# A nanobody at the surface of a mycobacterial secretion protein

The starting design was a nanobody (VHH) that sat with its CDR3 loop along a strand of its target, a secretion protein from Mycobacteriaceae. All structures and binding effects described here were predicted, and none were measured.

Target sequence: MLSEINATRAASGCGPVAPNPQLTASAARHANDMLRSGVQAHTGSDGSSVVQRVTDAGYTSFEDLGEIVFWANGPGGSPAAAVNWWMNSPGHRAVITDCGMTDAGFSAVRSGSMLTVAGDFAKR

Starting nanobody: EVQLVESGGGLVKPGGSLRLSCAASGFTVSTNLMAWFRQAPGKEREFVSAITTGGTTNYARSVKGRFTISRDNAKNSLYLQMNSLRAEDTAVYYCAADRRNDLDGLRISFYYWGQGTLVTVSS

Here is the predicted structure of the unmutated complex.
């Protein structure tokens, strides 16, 4: 996932984002929440925002945050499909290609035919 | 022109309370994501609390249950009520505002910042 995102960023003239375990934990919390609850949104089923999830994970020194989400049921769901879909979504593309972002974390989780993906980006 | 002006900092004993204010001009507080950050000497600036346009509040774990963020739309102002203050809360506190909202991807950019107000918690 990270390598695909950084390839996409390089194609847009941006430097890479560094993997961050706190942003990965934040992403994992939200991807699992979307998988369990069936609610595909930036707001968690517990009412949490991306700001709350990122800071709950201990990542507190940032100027910018971004989040991207993806949900698919069936054989068309994959990390590569998520990247392709995001690049065709102007809001998601804007997060990925924000050259100011320095750190990111991703989680792709599956149960049966259902895939959910979350990615959290930050400028430290 | 956008301006954020903090006030209400001062010296307080541990266990005490302070209320910080942030007066905004050049934009509307109720239509922007608003936040408080703080920076202790020799440390990185860190998130304290935020309030969304819809009124949802967020808190850093270190302040949850002790601090309350709020806003007054008529006065175009943001507030931070700080209770049960500890020495660790000593910092310069900054008011900040997000510049953008995206409909199909979430981006938050705290572009606008105030000058800061000093809070000192000491015996």
């Amino acid at each position: 996932m990270l390598s695909e995102i950084n390839a996409t960023r390089a194609a847009s003239g941006c430097g890479p984002v560094a993997p961050n375990p706190q942003l990965t934990a934040s992403a994992a919390r939200h991807a699992n929440d979307m998988l369990r609850s069936g609610v595909q949104a930036h707001t968690g089923s517990d009412g949490s925002s991306v700001v709350q999830r990122v800071t709950d994970a201990g990542y507190t020194s940032f100027e910018d945050l971004g989040e991207i989400v993806f949900w698919a049921n069936g054989p068309g769901g994959s990390p590569a499909a998520a990247v392709n879909w995001w690049m065709n979504s102007p809001g998601h593309r804007a997060v990925i290609t924000d050259c100011g972002m320095t750190d990111a974390g991703f989680s792709a989780v599956r149960s049966g035919s259902m895939l959910t993906v979350a990615g959290d980006f930050a400028k430290r | 022109e956008v301006q954020l002006v903090e006030s209400g900092g001062g010296l307080v004993k541990p266990g005490g309370s302070l209320r910080l204010s942030c007066a905004a001009s050049g934009f509307t507080v109720s239509t922007n994501l608003m936040a408080w950050f703080r920076q202790a000497p020799g440390k990185e600036r860190e998130f304290v609390s935020a309030i969304t346009t819809g009124g949802t509040t967020n808190y850093a774990r270190s302040v949850k249950g002790r601090f309350t963020i709020s806003r007054d739309n008529a006065k175009n102002s943001l507030y931070l009520q700080m209770n049960s203050l500890r020495a660790e809360d000593t910092a310069v506190y900054y008011c900040a505002a997000d510049r953008r909202n995206d409909l199909d991807g979430l981006r938050i950019s705290f572009y606008y910042w105030g000058q800061g107000t000093l809070v000192t918690v000491s015996s």

Residues are numbered sequentially along each chain, without an antibody numbering scheme. In CDR3, binder residues L106, I108 and F110 made backbone hydrogen bonds with target residues E67, L65 and E63, respectively, much as neighbouring strands do in a sheet. The framework residues F37 and F47 gathered around target F62, while binder E44 and R45 formed salt bridges with target R124 and E63. CDR2 rested against the target helix carrying V51 and Q52.

Each design was made from, and compared with, the best one so far, called the reference. The starting nanobody was the first reference.

## CDR3 along the target strand

The first design combined I108S and F110L. Binder I108 had paired with the backbone of target L65, and F110 had paired with target E63 while resting its ring on F62. Predicted affinity fell sharply, and the reference was kept. No reliable bound arrangement emerged. Loss of nonpolar surface was a plausible cause, but the effects of the two mutations could not be separated.

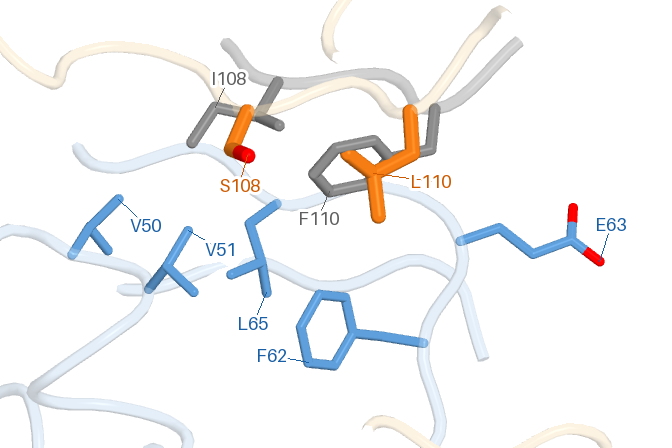
Binder mutations I108S and F110L are shown near target V50, V51, F62, E63 and L65, with old side chains gray, new ones orange and target residues blue. In every panel, a dashed line is a polar contact in that particular model; some don't hold up in repeat predictions, and the text doesn't count them.

I108K changed only the isoleucine paired with target L65. This design came out far behind in the prediction and was dropped. Its placement on the target was uncertain. Lysine can make the same backbone bonds as isoleucine, so the trouble probably lay in bringing a long, charged side chain near the nonpolar target residues V50, V51 and L65.

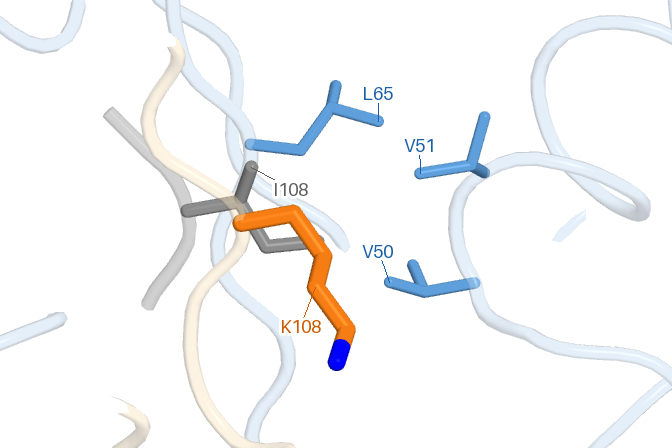
Binder mutation I108K is shown with target V50, V51 and L65.

S109N replaced a serine that hydrogen-bonded to target D64. The mutation was predicted to be tolerated, with binding about unchanged, and the reference kept its serine. Asparagine preserved the hydrogen bond and also lay against D64. Either small polar side chain apparently served, and the extra contact brought no evident benefit.

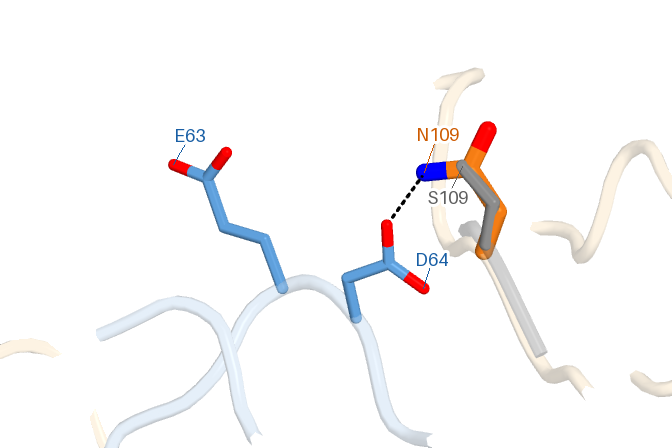
Binder mutation S109N appears beside target E63 and D64.

F110A removed the ring that lay on target F62, at the position whose backbone bonded to E63. Predicted binding was reduced, so phenylalanine stayed. The variant could not be placed with confidence. Alanine's methyl group covers far less surface than a phenyl ring, which suggested that the aromatic contact helped hold this end of CDR3 down.

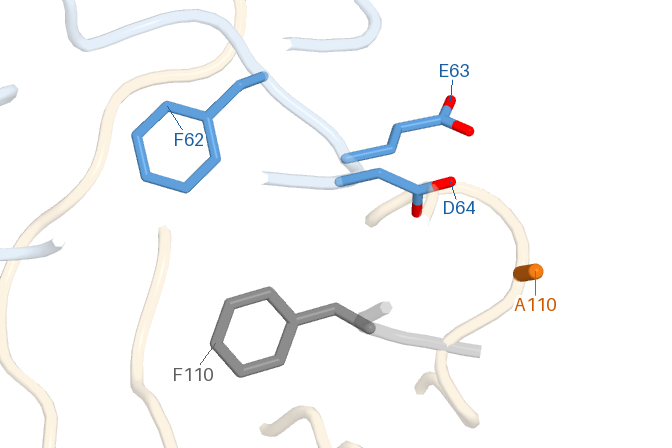
Binder mutation F110A is laid onto the earlier design's pose, with target F62, E63 and D64.

R107S and I108V were then made together. Binder R107 had leaned on target A94 and V95, and I108 had bonded to the backbone of L65. The pair came out ahead in the prediction, and both entered the reference. S107 only grazed target L65, G66 and V95, whereas V108 kept the backbone bond and settled against target V51. Binder L106 also gained contact with target V95. The smaller, still nonpolar valine may have let the loop sit better, although neither mutation could be credited alone.

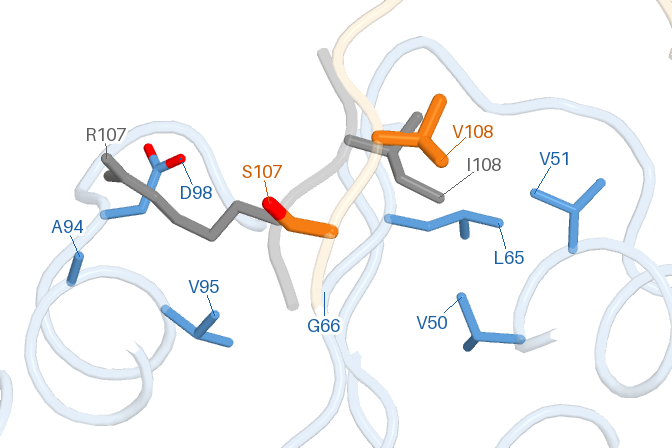
Binder mutations R107S and I108V are shown among target V50, V51, L65, G66, A94, V95 and D98.

The next design carried S107R and V108T. In the reference, S107 had made only those glancing contacts, while V108 had touched target V51 and paired with L65. The combination was predicted to be severely damaging and was discarded. It gave no dependable structure of the complex. Threonine has nearly the shape of valine but exchanges a methyl for a hydroxyl, which may have been costly to bury against V51. This design alone could not exclude an effect of the arginine.

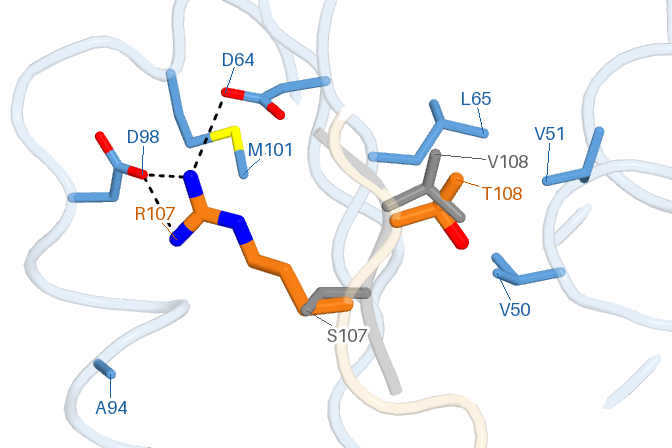
Binder mutations S107R and V108T appear with target V50, V51, D64, L65, A94, D98 and M101.

## CDR3 near target H42, V95 and D98

R100Y altered an earlier part of CDR3, where binder R100 formed a salt bridge with target D98 in the current reference. Predicted affinity fell steeply, and arginine was retained. The tyrosine's contacts could not be assigned reliably. A neutral ring cannot replace a charge pair, so losing the bridge was one likely factor, though a change in the loop's shape was also possible.

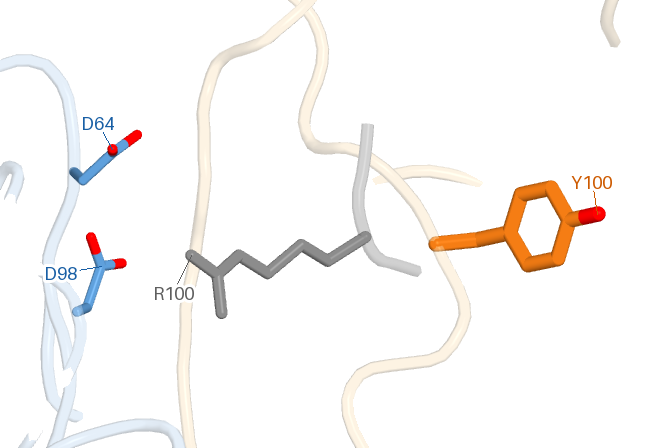
Binder mutation R100Y is shown with target D64 and D98.

L106Q replaced a leucine that lay against target H42, G91 and V95 and paired with the backbone of E67. Predicted binding was improved, making this design the reference. Glutamine kept the backbone pairing and the contacts with H42 and V95, and its side chain added a hydrogen bond to the backbone of E67. It probably suited the site because its methylene groups could still pack while its amide reached a polar partner.

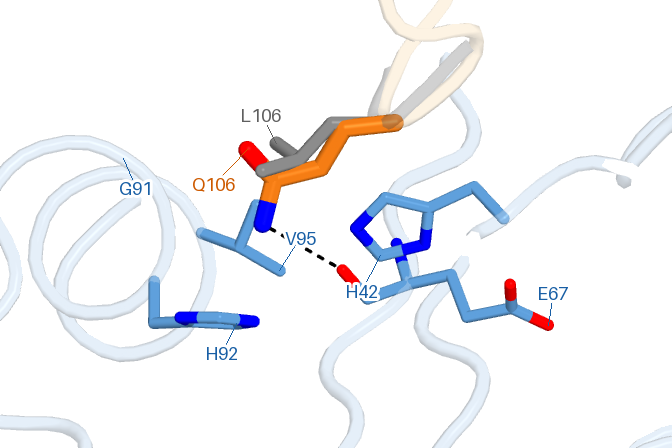
Binder mutation L106Q is surrounded by target H42, E67, G91, H92 and V95.

Q106T exchanged that glutamine, with its contacts to target H42, V95 and E67, for a shorter, branched residue. The prediction put this design far behind, and Q106 stayed. Threonine still paired with the E67 backbone, and it both touched and hydrogen-bonded to H42, but the V95 contact and the side-chain bond to E67 were gone. Since leucine and glutamine had both reached V95, side-chain length seemed to matter more here than polarity alone.

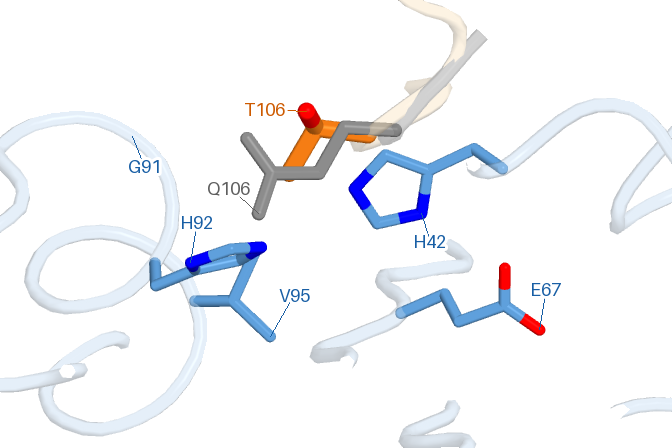
Binder mutation Q106T is shown with target H42, E67, G91, H92 and V95.

S107R was next made by itself, at a serine that merely brushed target L65 and G66. Predicted affinity rose, and arginine returned to the reference. R107 lay along target V95 and formed a salt bridge with D98, a plausible match for its nonpolar stem and charged tip. In hindsight, this pointed to V108T as the harmful member of its pair and I108V as the helpful member of the earlier one. That inference remained tentative, because position 106 had changed in between.

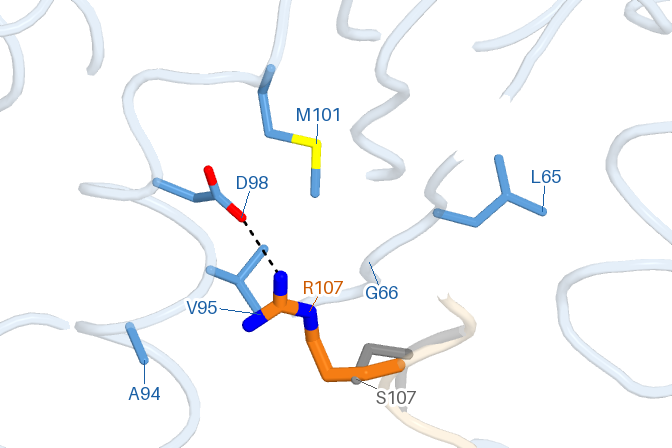
Binder mutation S107R appears near target L65, G66, A94, V95, D98 and M101.

## The helices flanking the strand

V108S changed the valine that rested on V51, in a target helix, and paired with L65, in the strand. Predicted binding was greatly reduced, so valine was kept. No trustworthy placement was found for the variant. Serine is small and polar, and it probably covered this nonpolar patch poorly, consistent with the earlier designs that put lysine or threonine here.

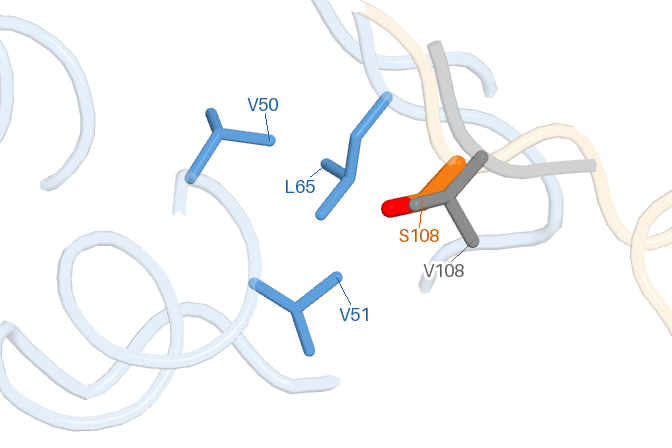
Binder mutation V108S is shown beside target V50, V51 and L65.

R107W put a large aromatic group in place of the arginine that touched target V95 and bridged to D98. This design came out behind in the prediction and was not carried forward. Tryptophan spread across target A94, V95, D98 and M101 but could not form the salt bridge. Broader contact apparently did not repay the loss of charge pairing, which also fitted arginine's advantage over serine.

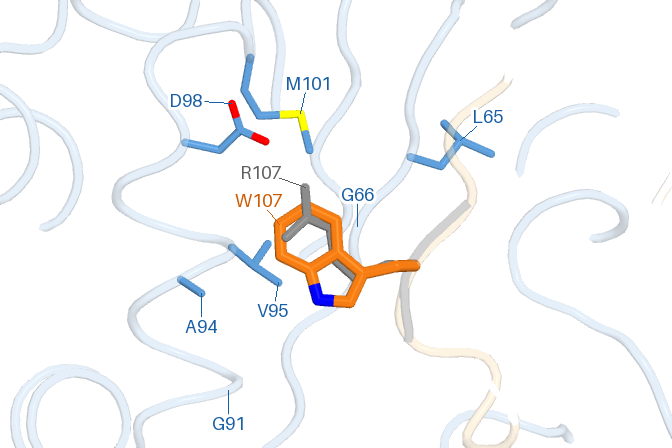
Binder mutation R107W appears with target L65, G66, G91, A94, V95, D98 and M101.

In CDR2, N58Y replaced an asparagine that now lay against target Q52 and hydrogen-bonded to T55. Predicted affinity fell, leaving the reference as it was. Tyrosine contacted target S49, V51 and Q52 and hydrogen-bonded to S49, while the bond to T55 disappeared. The compact asparagine may have fitted this helix better, although the contacts alone did not settle why.

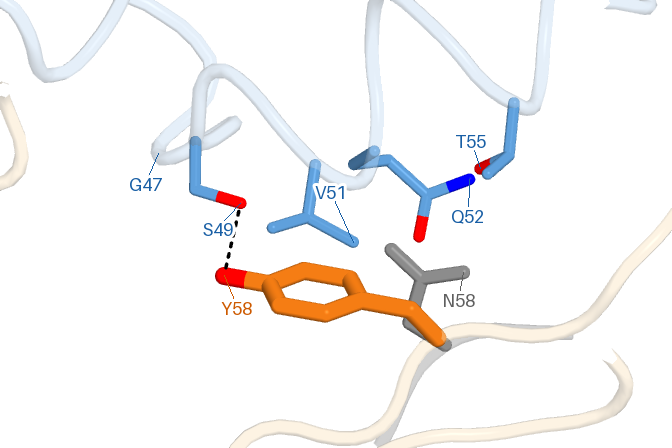
Binder mutation N58Y is shown with target G47, S49, V51, Q52 and T55.

## The edge and centre of the CDR3 contact

D104E lengthened an acidic side chain that, in the current reference, only skimmed target H42. The mutation was predicted to be advantageous and joined the reference. Glutamate likewise made only faint contact with H42, so the contacts did not explain the gain.

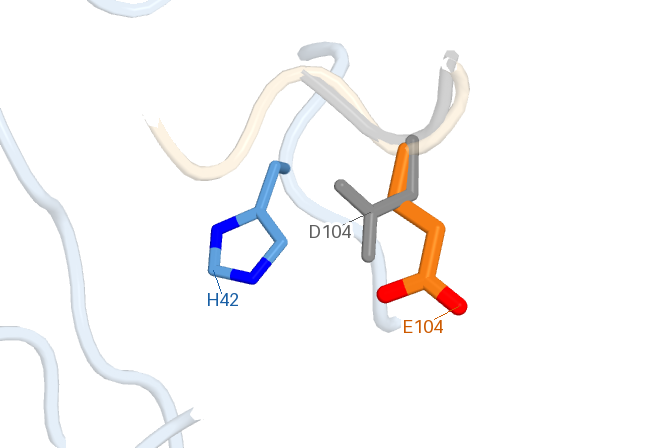
Binder mutation D104E appears next to target H42.

V108S was then tried in the design carrying E104, where valine still met target V51 and the backbone of L65. Predicted affinity dropped a long way, and the mutation was rejected. Once more the bound arrangement was uncertain. The apparent need for a nonpolar side chain at this position had persisted despite the nearby change.

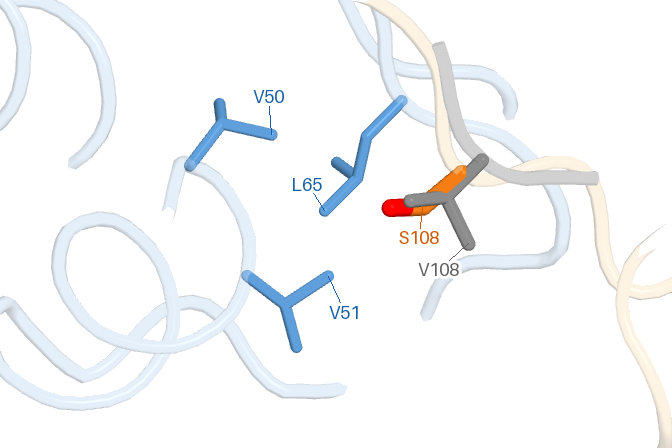
Binder mutation V108S is drawn with target V50, V51 and L65.

R107M and F110V were introduced together. Binder R107 had contacted target V95 and bridged to D98, while F110 had lain on target F62 and paired with E63. The design came out far behind in the prediction, and the reference stood. Its new contacts could not be read with confidence. Methionine lacks the charge and valine lacks the ring, so either loss, or both, could have been responsible.

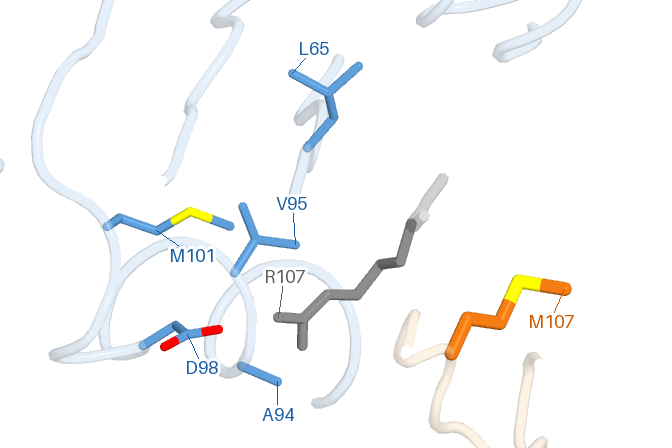
Binder mutation R107M is laid onto the earlier design's pose, with target L65, A94, V95, D98 and M101.

## The whole interface

The best design overall differed from the start by D104E, L106Q and I108V, with position 107 back at its original arginine. Its predicted binding was greatly improved over that of the starting nanobody, and its interface was modelled with confidence.

Final nanobody: EVQLVESGGGLVKPGGSLRLSCAASGFTVSTNLMAWFRQAPGKEREFVSAITTGGTTNYARSVKGRFTISRDNAKNSLYLQMNSLRAEDTAVYYCAADRRNDLEGQRVSFYYWGQGTLVTVSS

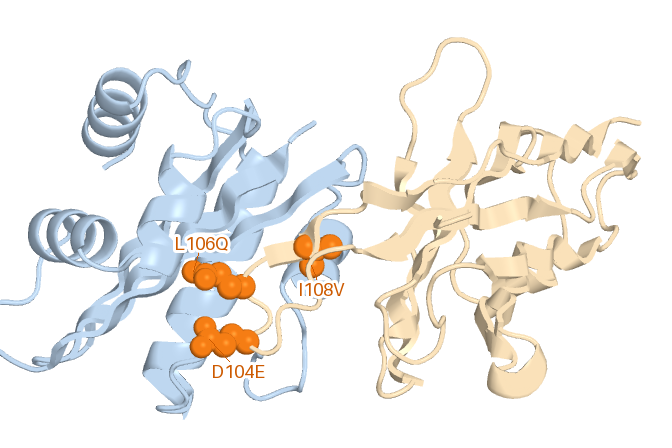
The final complex is shown with the target pale blue, the binder pale orange and the side chains that differ from the start as orange spheres.

Against this target, the predictions favored a CDR3 that paired its backbone with target E63, L65 and E67 and supported that pairing with well-matched side chains. Binder position 106 did best with glutamine, which reached target H42 and V95 and bonded to the E67 backbone. In that setting, position 107 favored arginine, opposite target D98. Position 108 called for a nonpolar residue, with valine against target V51 in the best design, and position 110 favored phenylalanine against target F62.

Around this core, binder position 109 accepted serine or asparagine as a partner for target D64, N58 and R100 were each preferred to tyrosine, and glutamate was favored at 104 for reasons that remained unclear. Framework residues F37 and F47 kept their hold on target F62, and E44 and R45 kept their salt bridges, though none of these was varied. The predictions argued against polar or charged residues at binder position 108, a short branched one at 106, removal of the ring at 110, and trading a salt bridge or a well-placed hydrogen bond for aromatic bulk.